Biochemist: A phenylalanine flanked by acidic residues sits on a strand of our target, the Fibrobacter succinogenes major paralogous domain-containing protein. How does our 74-residue minibinder meet it?

Target sequence: MSLALATLSFAIPQTGTFRDARDGHTYRTVVVGSRVWMAENIAYKVEGSACYDNKPVNCAKYGRLYTFETAKKACPSGWHLPENDEWKRFRSVIEDSDGKEAAWVSLKSRDKWDGSDRYGFDVVPAGKATDAFMDLGKSAHFWSATSEDGDAYGWHLAPPGDFSMEFDVSSNMYSVRCLKNY

Starting binder: SEEEVRYQQLRALSREILRPLDDGIATKETARAYIAELEEQLAVFEAQFATTKRGKFGMKLARKLRRKLEPVLQ

Co-folded model of the target and the binder:
Amino acid sequence: MSLALATLSFAIPQTGTFRDARDGHTYRTVVVGSRVWMAENIAYKVEGSACYDNKPVNCAKYGRLYTFETAKKACPSGWHLPENDEWKRFRSVIEDSDGKEAAWVSLKSRDKWDGSDRYGFDVVPAGKATDAFMDLGKSAHFWSATSEDGDAYGWHLAPPGDFSMEFDVSSNMYSVRCLKNY
Amino acid sequence: SEEEVRYQQLRALSREILRPLDDGIATKETARAYIAELEEQLAVFEAQFATTKRGKFGMKLARKLRRKLEPVLQ
């Protein structure tokens, strides 16, 4: 087939699905930078994890929030919580293609955050929890597997900022996205 | 509150500092400026917010960032 099919393959994300045998939940997946990522926040129930405001509807829409310790148990077999280097490579793919200033629009969910969702990663504004739930509709926060001194790194997206690494208390609660093992 | 505002400023500073360090482009000039700001914030947390959970983590964060910047000056 012609040039048109090659052009479409550059513009359209490569997608798939994965069924978590532990709870029967099927996650959308997407290829970004030759790696397979979950295109949804994990919703696997681990004791100590929570839905935003403790409302099940928020888990259905945004996935679950996890402490760092519960986040380490969230990804199904064959997948893992990404480390900082894996998140940095992910960010480089986006920024090399779109520039730093466009990356936050390119990552944001079309349906849930008025973004372009150019890569199919579908970042939703799930907020976080500290001593309270906060920032639903305003920001996304993902755990990294990388930790130091008993606390951990996360990855933060809030308009108009870039997708940036931060360090946080391991008892705070963020979303989890899983990366397929090699 | 002043504690929350300063904590959020420190979190924002953390994001601003960590990327140039990871990219290997931090300069002695910017490292000195960031260390000065971190020492000011640390002094406030030590003096005013040393006993709260947020204040204790703020001090830990400020000290960690300072340690990460110090090699740039050497």

Structural biologist: Every structure and effect on binding we discuss is computed, not measured. That residue is the target's Phe167, and Phe57, Leu61 and Lys64 on binder helix 3 lie against it. Basic side chains on that helix pair with the target's acidic loop of Glu148, Asp149 and Asp151. Binder helix 1 runs past target Glu166 and Met165 toward a helix bearing Lys88 and Arg91. Throughout, residues numbered up to 74 are the binder's, and higher numbers are the target's.

Biochemist: Call the best design so far the parent. Does D22E/K60N make the association less stable?

Structural biologist: Yes, it is predicted to be less stable. The longer Glu22 still touches Lys88 and reaches Met165, but its salt bridge moves from Lys88 to Arg91. Asn60 gives up the lysine's salt bridge to Asp151 and hydrogen bond to the Asp149 backbone, while Lys64 trades Glu148 and Asp149 for Asp151. A looser hold on the acidic loop may be responsible, though either edit could contribute.

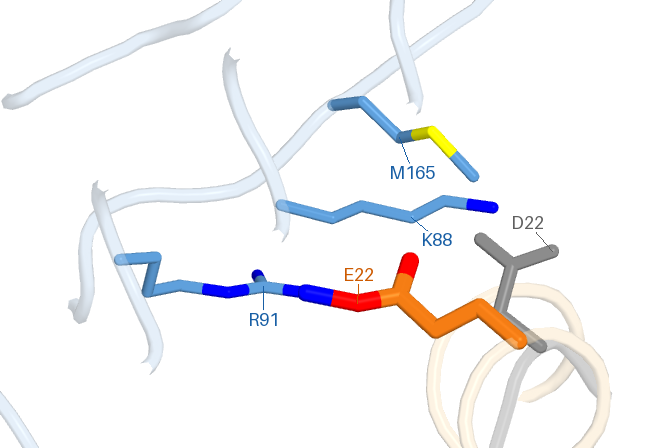
D22E is shown with the old side chain gray, the new one orange, and target Lys88, Arg91 and Met165 blue. Dashes in these pictures mark polar contacts in a single prediction; some don't hold up in repeat predictions, and the text doesn't count them.

Biochemist: Could you say whether R15H is a favourable change?

Structural biologist: It is unfavourable for predicted binding. Arg15, on helix 1, lies along Ser164 and Glu166 and forms a salt bridge with the glutamate. Histidine, shorter and mostly uncharged, only grazes Met165 and Glu166, and Lys68 also loses its hydrogen bond to Tyr153. Reach and positive charge both seem useful here.

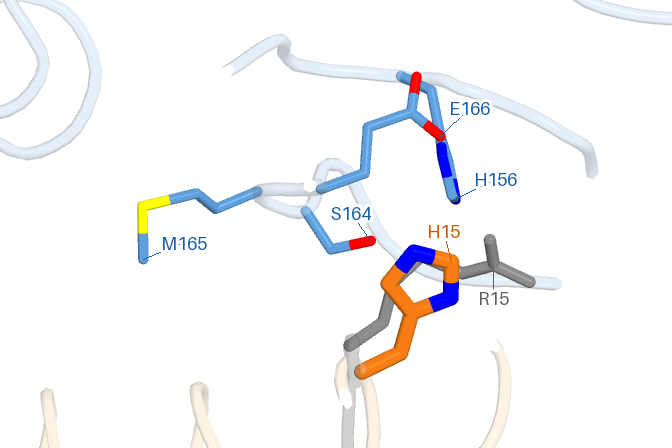
R15H is shown beside target His156, Ser164, Met165 and Glu166.

Biochemist: How would you tag R15A/D22E/K60L: better, worse or a tie?

Structural biologist: Worse, by a large computed margin. Ala15 cannot pair with Glu166, Leu60 merely brushes Asp151, and Glu22 again switches its salt bridge to Arg91. Lys64 also loses its bridges to Glu148 and Asp149. Removing charge pairs from both helices at once probably explains the size of the drop.

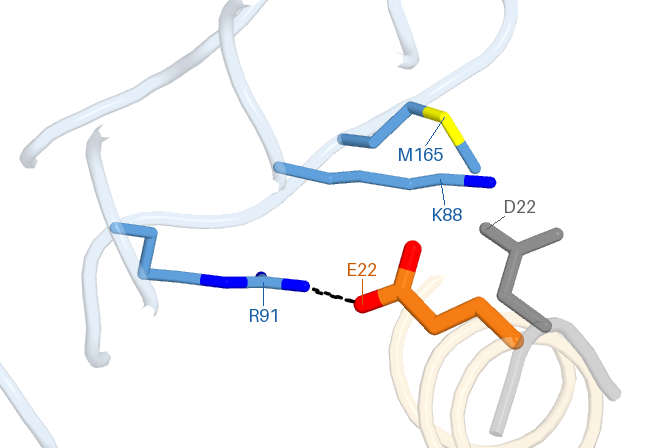
D22E is shown with target Lys88, Arg91 and Met165.

Biochemist: Does R11H impair binding?

Structural biologist: No, predicted binding is about the same, so the parent stays. Arg11, on helix 1, forms salt bridges with Glu166 and Asp168. His11 instead rests against Asp168 and hydrogen bonds to it and to the Phe167 backbone, while Leu18 gains contact with Tyr153 and Glu166. These gains may offset the lost charge pairs.

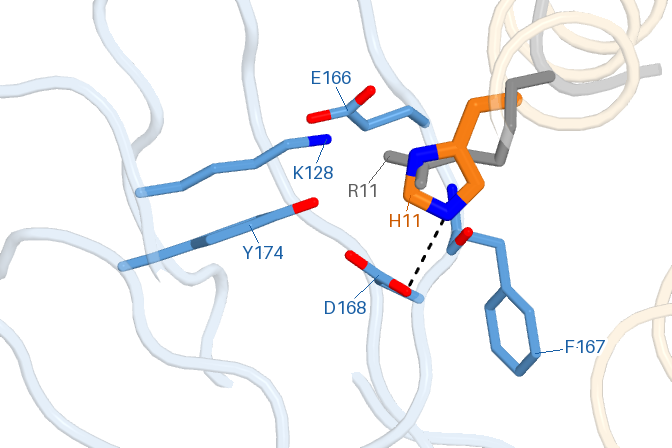
R11H is shown among target residues including Glu166, Phe167 and Asp168.

Biochemist: Is the complex less stable with F57Y/K60H/K64R?

Structural biologist: Yes, the modelled association weakens. Phe57 nestles among Asp151, Phe167, Asp168 and Val169, whereas Tyr57 keeps only Val169 and adds a hydrogen bond to Ser171. His60 replaces the Asp151 salt bridge with a hydrogen bond, and Arg64 pairs with Asp149 and Asp151 while staying on Phe167. The shifted ring or the lost charge at 60 could be the cost, but neither is isolated.

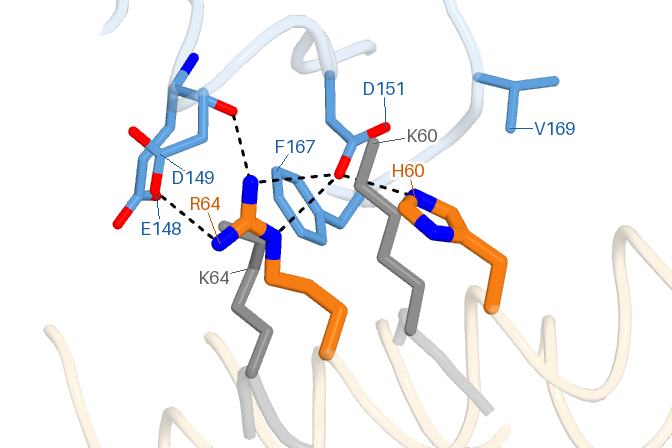
K64R and K60H are shown with target Glu148, Asp149, Asp151, Phe167 and Val169.

Biochemist: Is F57V on its own favourable?

Structural biologist: No, the prediction is unfavourable. Valine reaches Val169 but leaves Asp151, Phe167 and Asp168. Elsewhere, Tyr7 and Gln8 gain hydrogen bonds to Asp168 and Lys128 respectively, and Glu4 approaches the like-charged Asp131. Being hydrophobic appears insufficient at 57, where the broad phenyl ring spans a surface that valine cannot.

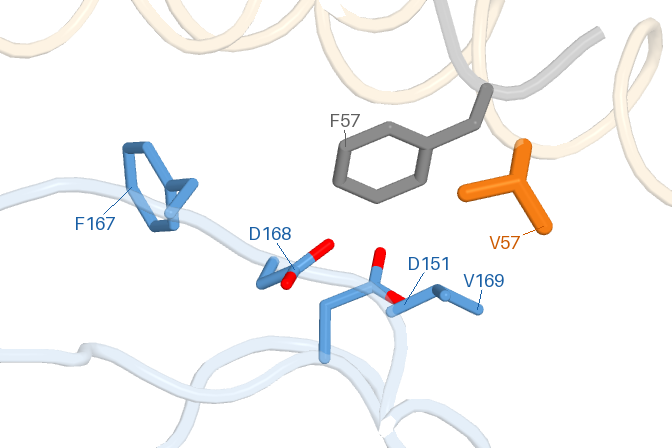
F57V is shown against target Asp151, Phe167, Asp168 and Val169.

Biochemist: Better, worse or a tie for R11A/D22S?

Structural biologist: Better, as computed, and this variant becomes the parent. Ala11 loses the bridges to Glu166 and Asp168, Ser22 exchanges the Lys88 salt bridge for a hydrogen bond, and Leu18 gains contact with Glu166. Those contacts do not readily explain a gain, and neither edit can take the credit alone.

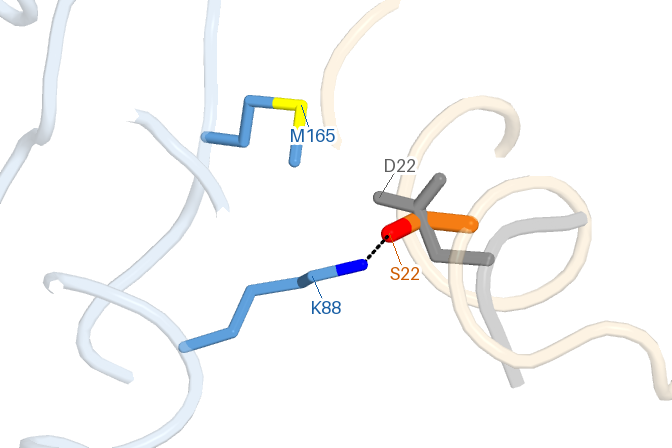
D22S is shown near target Lys88 and Met165.

Biochemist: Does K68H impair binding of this new parent?

Structural biologist: Yes, binding is expected to suffer. Lys68, on helix 3, forms a salt bridge with Glu148 and a hydrogen bond with Tyr153. His68 manages just a hydrogen bond to Glu148, suggesting that this edge of the acidic loop prefers a long, positive side chain.

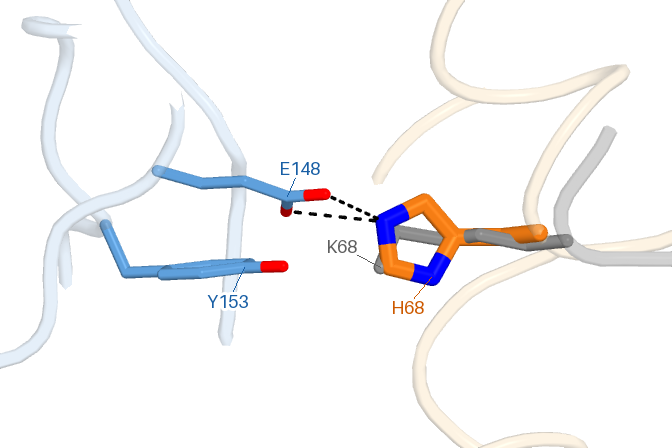
K68H is shown with target Glu148 and Tyr153.

Biochemist: Does S22N destabilize the association?

Structural biologist: Yes, predicted stability falls. Asn22 lies against Met165 and no longer makes serine's hydrogen bond to Lys88. Both side chains are polar, but the larger amide may fit this spot less well than a small hydroxyl.

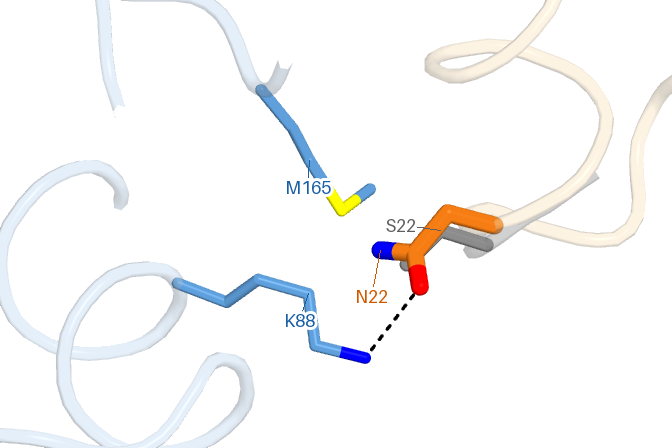
S22N is shown beside target Lys88 and Met165.

Biochemist: Would you call L18Y/R54N favourable?

Structural biologist: No, it is strongly unfavourable in the prediction. Leu18, on helix 1, rests on Met165 and Glu166, while Tyr18 contacts Tyr153, Met165 and Phe167. Arg15 loses its contact with His156, and Lys68 its bond to Tyr153. Arg54, on helix 3, only skims Thr130 in the parent, and Asn54 has no lasting contact. I suspect the bulky tyrosine disturbs its neighbours, though the edits are not separated.

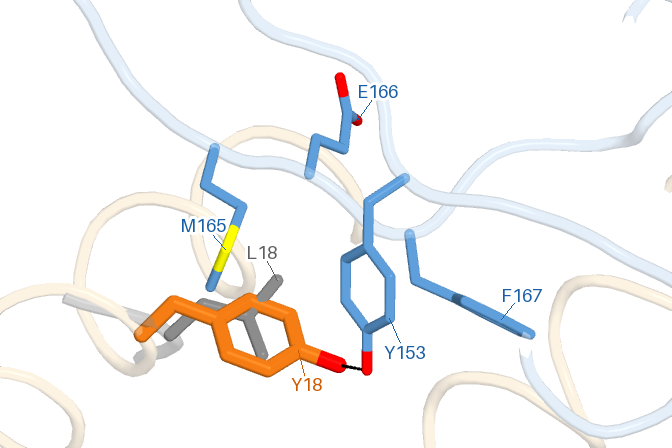
L18Y is shown with target Tyr153, Met165, Glu166 and Phe167.

Biochemist: Which tag fits R15E/L18N/R54I: better, worse or tie?

Structural biologist: Worse, and by far. The prediction cannot place this binder reliably, so there are no new contacts to describe. Plausibly, Glu15 repels Glu166, the arginine's former partner, and polar Asn18 suits Met165 poorly. Ile54 also removes a positive charge, with unknown effect.

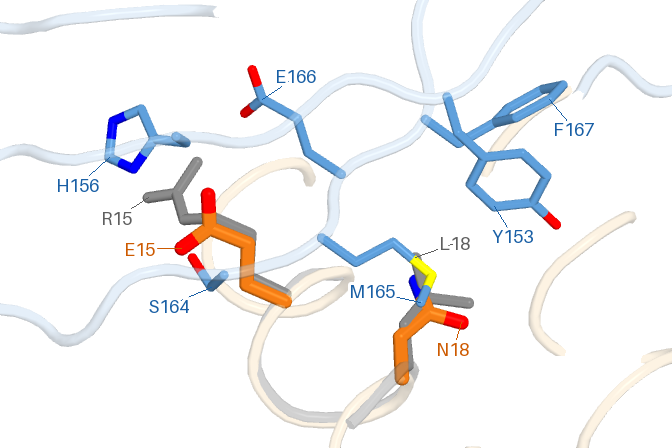
R15E and L18N are shown with the variant laid onto the parent's pose, near target residues including His156, Met165 and Glu166.

Biochemist: Is binding impaired by P20A/E46A/K64F?

Structural biologist: No, predicted binding improves, and all three edits are carried forward. Phe64 gives up the lysine's salt bridges to Glu148 and Asp149 but lies against Glu148, Tyr153 and Phe167. Arg67 now pairs with Glu148, and Asp23 with Lys100, although Ser22 and Lys68 lose their hydrogen bonds. Aromatic packing may pay off while Arg67 covers the acid. Positions 20 and 46 make no lasting target contact before or after, but replacing proline could steady helix 1, so the source of the gain is uncertain.

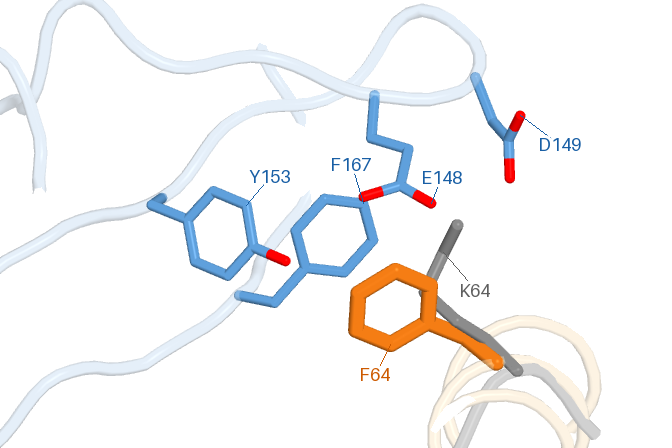
K64F is shown among target Glu148, Asp149, Tyr153 and Phe167.

Biochemist: Does A11R make the association less stable?

Structural biologist: No, it is modelled as more stable, and this becomes the parent. Where alanine has no partner, the restored arginine forms salt bridges with Glu166 and Asp168 and hydrogen bonds to the Phe167 backbone, though Tyr7 loses its bond to Asp168. This hints that R11A/D22S gains despite its alanine, but the surrounding sequence differs.

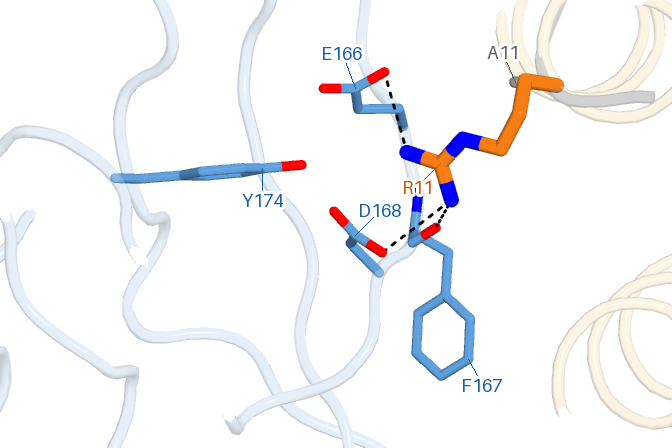
A11R is shown with target Glu166, Phe167, Asp168 and Tyr174.

Biochemist: Is R67K a favourable change?

Structural biologist: It is predicted to be neutral, and the parent keeps Arg67. Either side chain reaches from helix 3 to pair with Glu148 and Asp149, so the charge seems to matter more than the group carrying it.

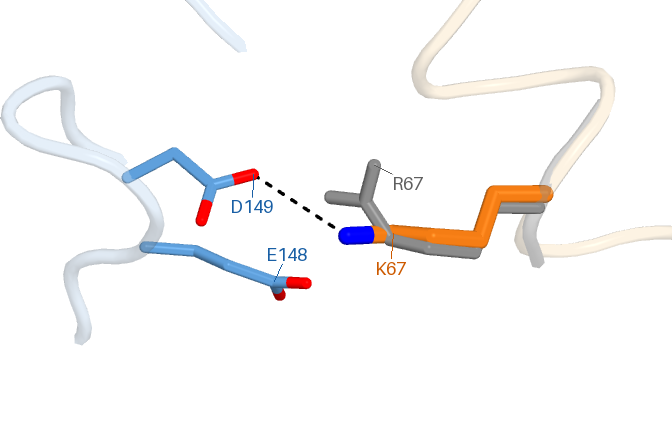
R67K is shown beside target Glu148 and Asp149.

Biochemist: And your tag for R15S/F57N/F64D?

Structural biologist: Far worse, as computed, with no trustworthy bound arrangement. Judging from the parent, Ser15 would forfeit the Glu166 salt bridge, Asn57 and Asp64 would remove the rings around Phe167, and Asp64 would bring negative charge to the acidic loop. Any of these could contribute.

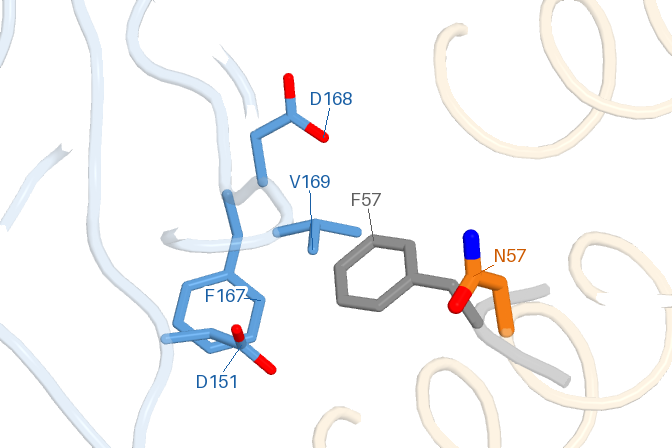
F57N is shown with the variant laid onto the parent's pose, beside target Asp151, Phe167, Asp168 and Val169.

Biochemist: Does K60H/L61Y/F64K impair binding?

Structural biologist: Yes, predicted binding is greatly impaired. His60 hydrogen bonds to Asp151 but loses the salt bridge and the bond to the Asp149 backbone. Tyr61 keeps leucine's contact with Phe167 and extends to Asp151, which Phe57 no longer touches. Lys64 pairs with Glu148 and Asp151 but leaves Tyr153. Crowding around Asp151 and lost aromatic packing are both plausible causes.

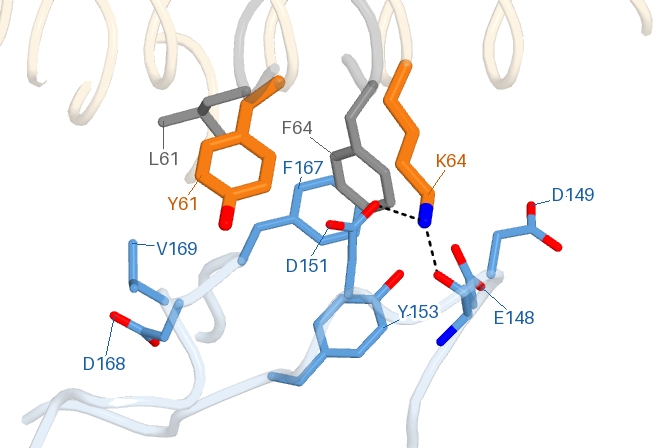
F64K and L61Y are shown among target residues including Glu148, Asp151, Tyr153 and Phe167.

Biochemist: Which design comes out best overall?

Structural biologist: The one carrying P20A/D22S/E46A/K64F, with Arg11 back in place. It is predicted to bind far better than the start, and its interface is modelled with confidence.

Final binder: SEEEVRYQQLRALSREILRALSDGIATKETARAYIAELEEQLAVFAAQFATTKRGKFGMKLARFLRRKLEPVLQ

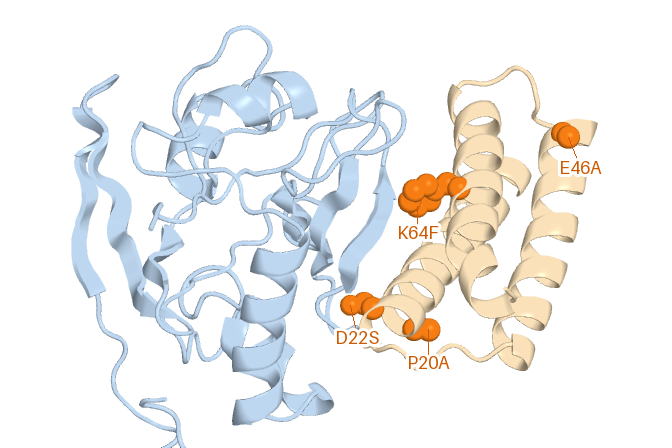
The whole final complex is shown with the target pale blue, the binder pale orange, and side chains that differ from the start as orange spheres.

Biochemist: So what does this target want from a binder?

Structural biologist: The predictions favour hydrophobic packing around target Phe167, bordered by positive charge. On binder helix 3, that means phenylalanine at 57 and, with less direct evidence, leucine at 61 and phenylalanine at 64. Long basic side chains at 60, 67 and 68 meet the acidic loop, with lysine or arginine serving at 67.

On helix 1, they favour arginine at 15 for Glu166, and at 11 for Glu166 and Asp168, though histidine ties at 11 in the starting design. Leu18 covers Met165, and serine is preferred to asparagine at 22, despite having no lasting contact in the final complex. Arg19 pairs with Glu95 and Asp162, but no variant tests it.

They argue against histidine at 15 or 68 and valine at 57. From combined edits only, they also discourage an acid at 15 or 64, an uncharged residue at 60, asparagine at 18 or 57, and tyrosine at 18, 57 or 61.